Side-chain substitutions in an antibody Fv against an archaeal PIN domain-containing protein

The target, a PIN domain-containing protein from Archaea: MTDYYVFDTYALIEIIKGNENYLPYTNSRIVITSFILAELCYLSIRLYGNKKAYEYVDKYSGFVKGINKEIIKDAMNFRYTNIKKKMSIADCIGYILAKKLSIKFLTGDKEFKNLPNVEFVK

The starting Fv: VH: QVQLVQSGAEVKKPGSSVKVSCKASGGTHDNYENHWVRQAPGQGLEYLGYIVLDLDRENYNEKFKGRVTITADKSTSTAYMELSSLRSEDTAVYYCARTSLSSRRELFDYWGQGTMVTVSS VL: DVVMTQSPLSLPVTLGQPASISCRSSQSLLLNDGDTLLYWFQQRPGQSPRRLIYKVSNLSSGVPDRFSGSGSGTDFTLKISRVEAEDVGVYYCMQSVQDIVTFGQGTKLEIK

Structures and outcomes alike came from computation, not from an assay. Numbering is sequential along each chain rather than by an antibody scheme.

The site comprised the target's N-terminal residues M1 to Y4, the strand from R29 to V31, and nearby helices and loops. Heavy-chain E33 hydrogen-bonded to target Y4, while heavy-chain L55, L101 and R104 packed around that tyrosine. Salt bridges joined heavy-chain D54 to target K65, heavy-chain R105 to target D3, and light-chain D99 to target R29. Each variant was made from, and compared with, the current lead, initially the starting Fv.

For light-chain D33→L and D99→M, the predicted binding verdict was strongly unfavorable. D33, in CDR-L1, had made no steady contact, but D99, in CDR-L3, had paired with target R29. Methionine cannot offset an arginine's charge, so loss of that salt bridge was a plausible cause, although the variant had no reliable pose to inspect.

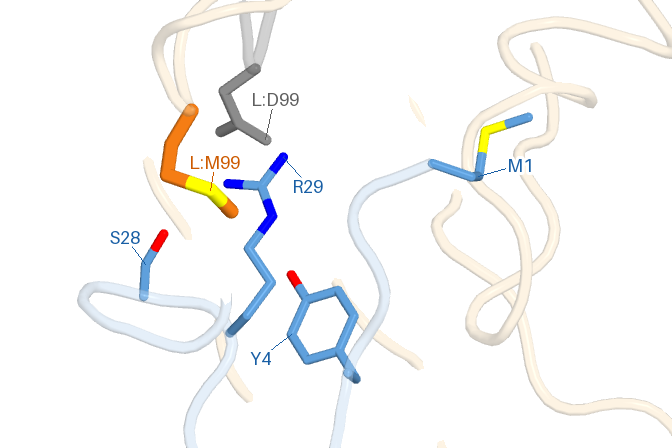
Light-chain D99→M is shown near target M1, Y4 and R29, with the old side chain gray, the new one orange and target residues blue. Here and below, any dashes link polar atoms that lie close in one sampled model; the text counts only contacts that most of the models share.

With heavy-chain R57→I and light-chain D99→L in place, the target was predicted to be engaged far worse than by the current lead. R57, in CDR-H2, had hydrogen-bonded to the backbone of target I30 and F63 and rested against F63. Isoleucine has no side-chain donors for such bonds, and leucine cannot replace the D99 salt bridge. Either loss could explain why the Fv was not confidently placed.

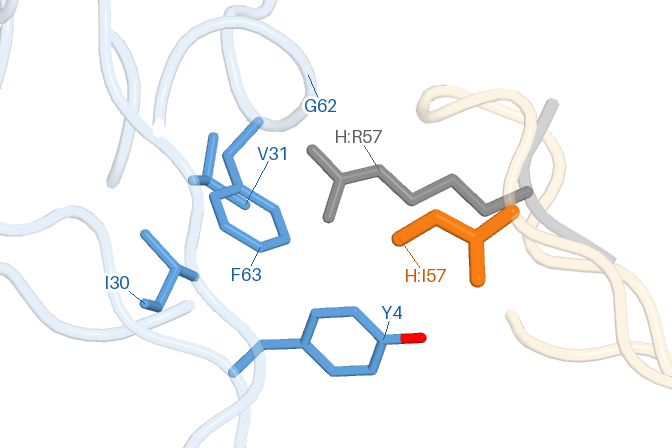
Heavy-chain R57→I is overlaid on the earlier pose beside target I30, V31 and F63.

In silico, the affinity of the variant with heavy-chain L101→W and light-chain N32→W declined steeply. The leucine, in CDR-H3, had nestled against target Y4 and I103, while the asparagine, in CDR-L1, had only grazed target L23 and P24. Tryptophan may have been too bulky at either spot, but no dependable pose emerged to show a clash.

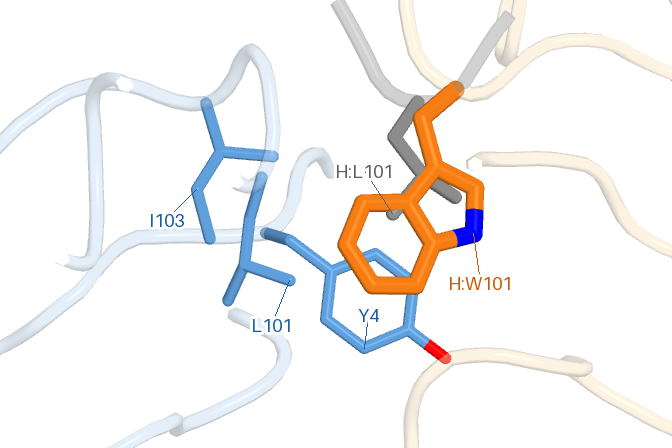
Heavy-chain L101→W is shown with target Y4, L101 and I103.

Heavy-chain R57→I and F108→I with light-chain V97→I and V101→A were together predicted to be strongly affinity-reducing. F108 had lacked a steady target contact. In CDR-L3, V101 had brushed target M1 and V97 had bonded to it backbone to backbone. The new arrangement was uncertain. Removing the R57 hydrogen bonds was again a suspect, though the hydrophobic replacements could also have shifted the loops.

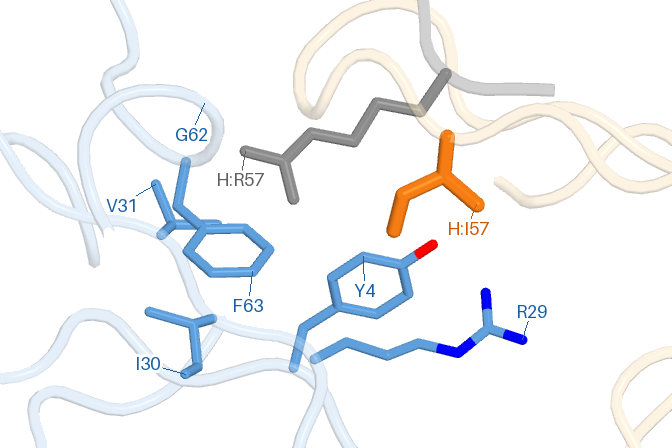
Heavy-chain R57→I is superimposed on the earlier pose near target R29, I30 and F63.

Modelled binding under heavy-chain R104→Y and R105→M was severely impaired. In CDR-H3, R104 had lain against target M1 and Y4, close to the like charge of target R29, and R105 had formed a salt bridge with target D3. No trustworthy pose resulted. Any relief from charge repulsion was apparently outweighed, perhaps by disturbed packing or a changed loop shape.

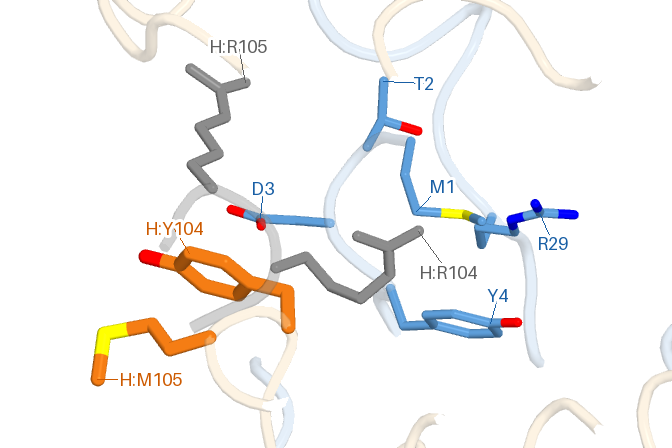
Heavy-chain R104→Y and R105→M are shown with target M1, D3, Y4 and R29.

For heavy-chain S102→G and R104→L with light-chain N32→D and D33→T, the computed verdict was strongly unfavorable. Of these residues, only R104 had made substantial contact, and the variant found no convincing placement. Leucine lacks arginine's reach and glycine can loosen a loop, so CDR-H3 may have lost its fit, but the CDR-L1 substitutions could also have contributed.

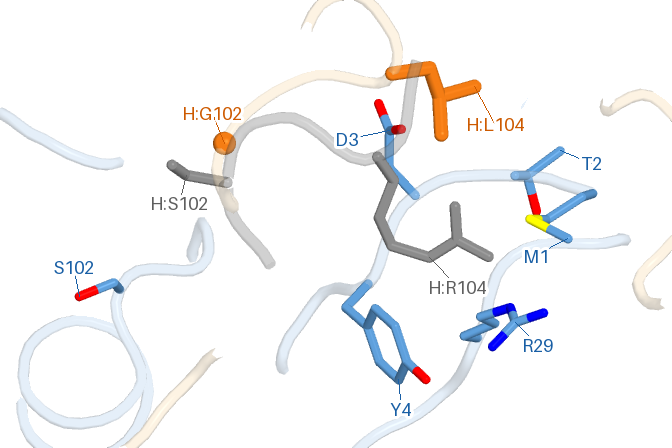
Heavy-chain R104→L and S102→G are overlaid on the earlier pose near target M1, Y4, R29 and S102.

With heavy-chain N31→F, Y50→D, L101→D and R104→N in place, predicted engagement was far worse than with the current lead. N31 had only skimmed target L101, but Y50 had hydrogen-bonded to target R29, and heavy-chain L101 and R104 had both pressed on target Y4. The new contacts could not be established. Putting a carboxylate in a hydrophobic patch was probably costly, since a buried charge gives up its water.

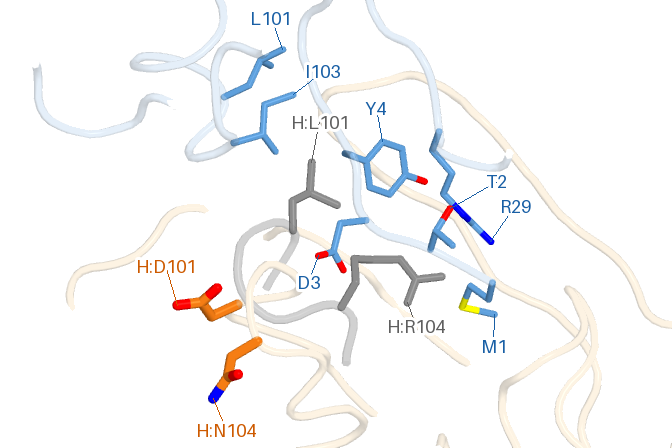
Heavy-chain R104→N and L101→D are laid onto the earlier pose beside target M1, Y4 and I103.

In silico, the affinity of the variant with heavy-chain R105→Y and light-chain S96→F improved over the current lead. The tyrosine gave up the salt bridge to target D3 and only brushed T2 and D3. Light-chain position 96 traded a faint contact with target M1 for one with R29. Elsewhere, heavy-chain E33 gained packing on target Y4, heavy-chain L101 gained a backbone hydrogen bond to it, and heavy-chain R104 moved its packing from target M1 to T2. Light-chain V97 lost its backbone bond to M1. The benefit may therefore have come from reseating around Y4 more than from the new rings' own contacts. This variant became the current lead.

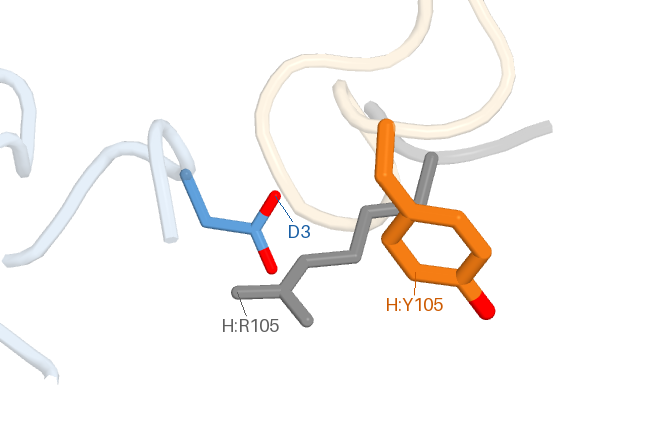
Heavy-chain R105→Y is shown beside target D3.

Heavy-chain S103→G with light-chain D33→E was predicted to be strongly affinity-reducing. S103 had lightly touched target D3, while in this lead D33 had hydrogen-bonded to the backbone of target M1 and leaned on P24. The variant's pose was unresolved. Glutamate keeps the charge but adds a methylene, which may have spoiled a close fit, and glycine may have made CDR-H3 too mobile.

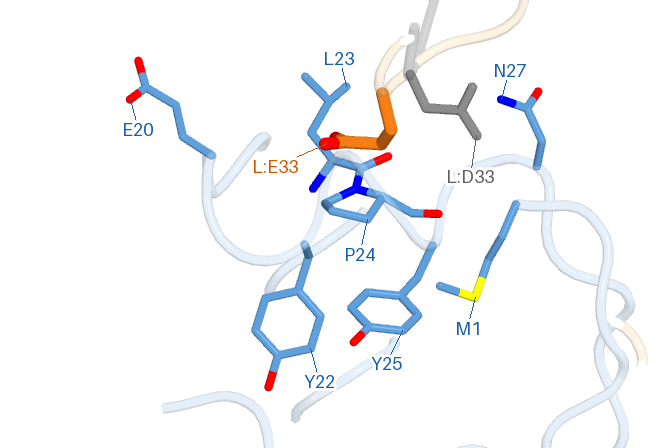
Light-chain D33→E is overlaid on the earlier pose near target M1, L23, P24 and N27.

Predicted binding under heavy-chain V52→M, S103→K and R104→Q plus light-chain L31→H was greatly impaired. V52 and S103 had made only marginal contacts. R104, however, had stretched across target T2, D3, Y4 and R29, with a backbone hydrogen bond to D3, and L31 had packed against target N27. The shorter glutamine may have covered less of that surface, though without a reliable pose the cause stayed open.

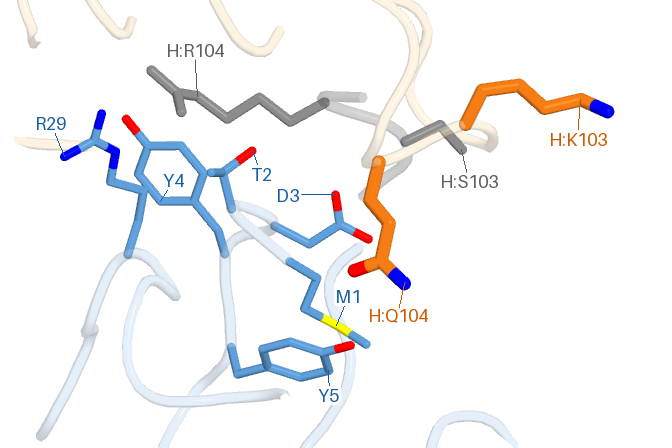
Heavy-chain R104→Q and S103→K are superimposed on the earlier pose with target T2, D3, Y4 and R29.

For heavy-chain L101→W and S103→M, the predicted verdict was strongly unfavorable. The leucine had combined packing on target Y4 and I103 with a backbone bond to Y4, whereas the serine had hardly met target D3. As with the earlier tryptophan at this position, no credible pose remained, consistent with a space too tight for an indole ring.

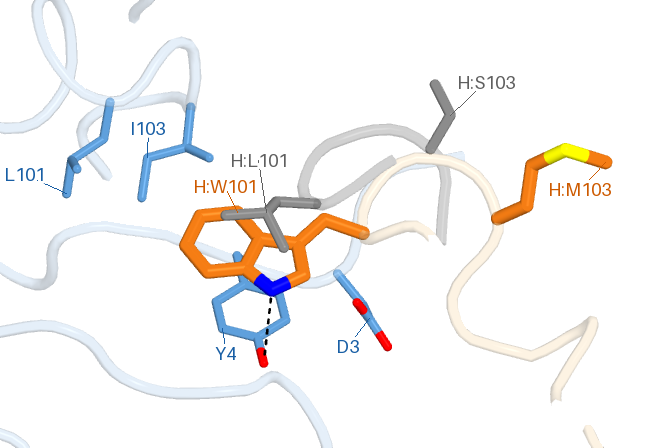
Heavy-chain L101→W and S103→M are shown with target D3, Y4 and I103.

With heavy-chain D30→Y and L101→W in place, modelled engagement fell far below that of the current lead. D30, in CDR-H1, had only grazed target S102, and the Fv again could not be placed reliably. L101→W had now fared badly alongside three different substitutions, making disrupted packing at target Y4 and I103 the simplest shared explanation.

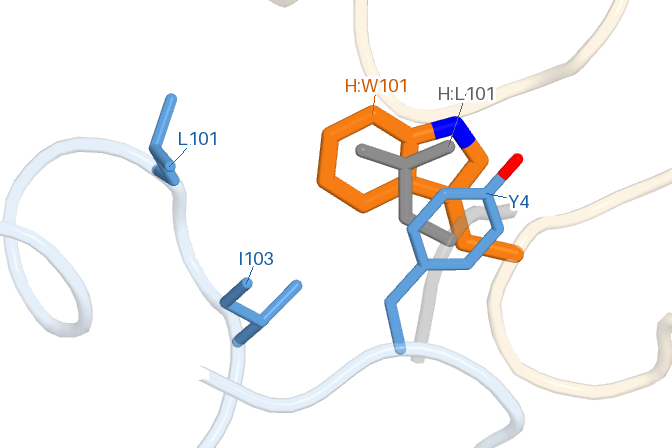
Heavy-chain L101→W appears beside target Y4, L101 and I103.

In silico, the affinity of the variant with heavy-chain D54→E and Y105→S plus light-chain D35→S and F96→S improved over the current lead. E54 kept the backbone hydrogen bond to target K65, while S105 and S35 only skimmed target D3 and T2, respectively. The restored light-chain S96 bonded backbone to backbone with target M1, which also gained packing from light-chain L31 and a hydrogen bond to its backbone from heavy-chain R104. Heavy-chain S102 settled against target S102. In exchange, heavy-chain L101 lost its backbone bond to target Y4 and its packing on I103, and R104 stopped packing on target T2. Smaller side chains may have let the loops close around the target's N-terminus, though no single substitution could be credited. All four were carried into the new lead.

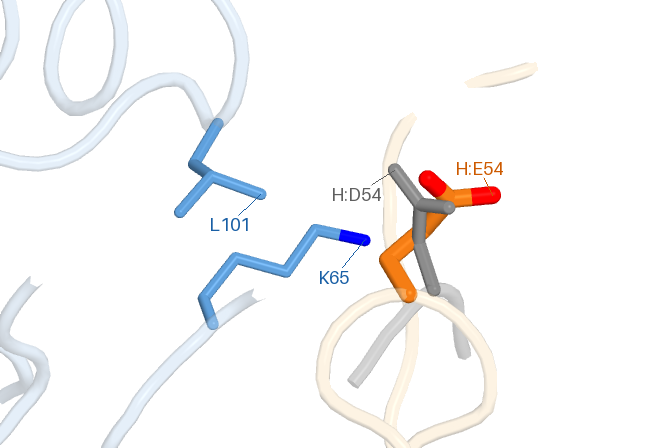
Heavy-chain D54→E is shown with target K65 and L101.

Heavy-chain R57→E and F108→I with light-chain L31→R and V97→I were predicted to be strongly affinity-reducing. E57 lost the arginine's hold on target I30 and F63 and merely brushed Y4, while position 108 still made no steady contact. R31 exchanged packing on target M1, T2 and N27 for a hydrogen bond to the M1 backbone and a salt bridge with D3. I97 lacked the valine's backbone bond to M1. Heavy-chain D30 and N31 gained contacts with target S102, and heavy-chain H35 with M1, but heavy-chain E33 lost its bond and packing with Y4, and R104 its bond to M1. The new contacts apparently could not repay these losses, and the lead was unchanged.

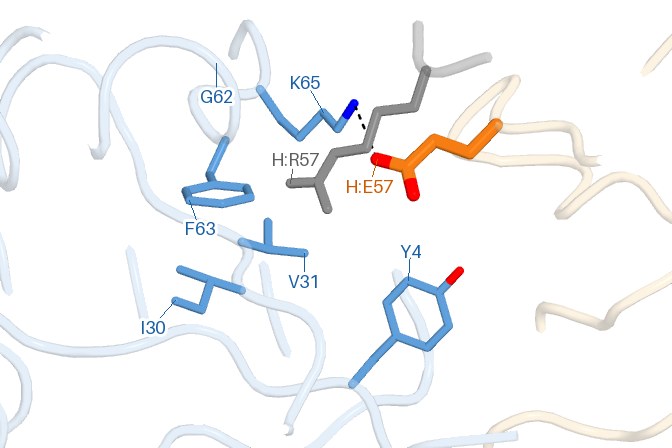
Heavy-chain R57→E is shown with target Y4, I30 and F63.

The best design overall carried heavy-chain D54→E and R105→S and light-chain D35→S relative to the start. Its predicted binding ranked far above that of the starting Fv, with moderate confidence in the modelled interface.

Its sequence: VH: QVQLVQSGAEVKKPGSSVKVSCKASGGTHDNYENHWVRQAPGQGLEYLGYIVLELDRENYNEKFKGRVTITADKSTSTAYMELSSLRSEDTAVYYCARTSLSSRSELFDYWGQGTMVTVSS VL: DVVMTQSPLSLPVTLGQPASISCRSSQSLLLNDGSTLLYWFQQRPGQSPRRLIYKVSNLSSGVPDRFSGSGSGTDFTLKISRVEAEDVGVYYCMQSVQDIVTFGQGTKLEIK

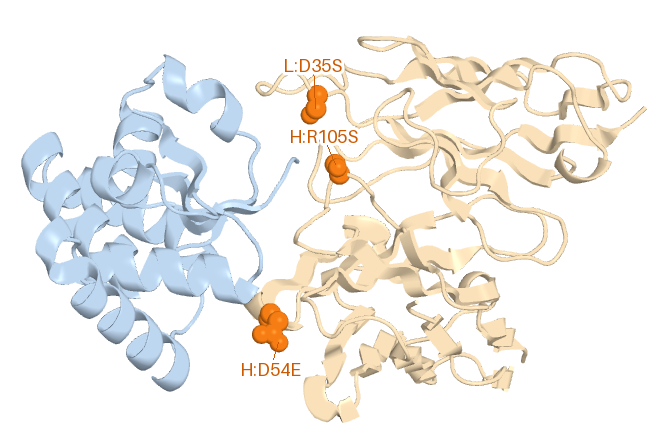
The whole final complex is shown with the target pale blue, the Fv pale orange and side chains that differ from the start as orange spheres.

The predictions favored a binder that surrounded target Y4 and held the N-terminus, although every variant combined substitutions, so individual preferences remain inferences. On the heavy chain, that meant a hydrogen-bond acceptor at 33, leucine-sized hydrophobes at 55 and 101, and arginines at 57 and 104 that both packed and bonded to target backbone. On the light chain, it meant aspartate at 99 facing target R29, L31, N32 and D33 fitted along target L23 to N27, and S96 and V97 offering their backbones to M1. Serine suited heavy-chain 105 and light-chain 35, and the salt bridge to target D3 was dispensable. The predictions disfavored variants with tryptophan or aspartate at heavy-chain 101, a replacement for arginine at heavy-chain 57 or 104, or a hydrophobic residue at light-chain 99.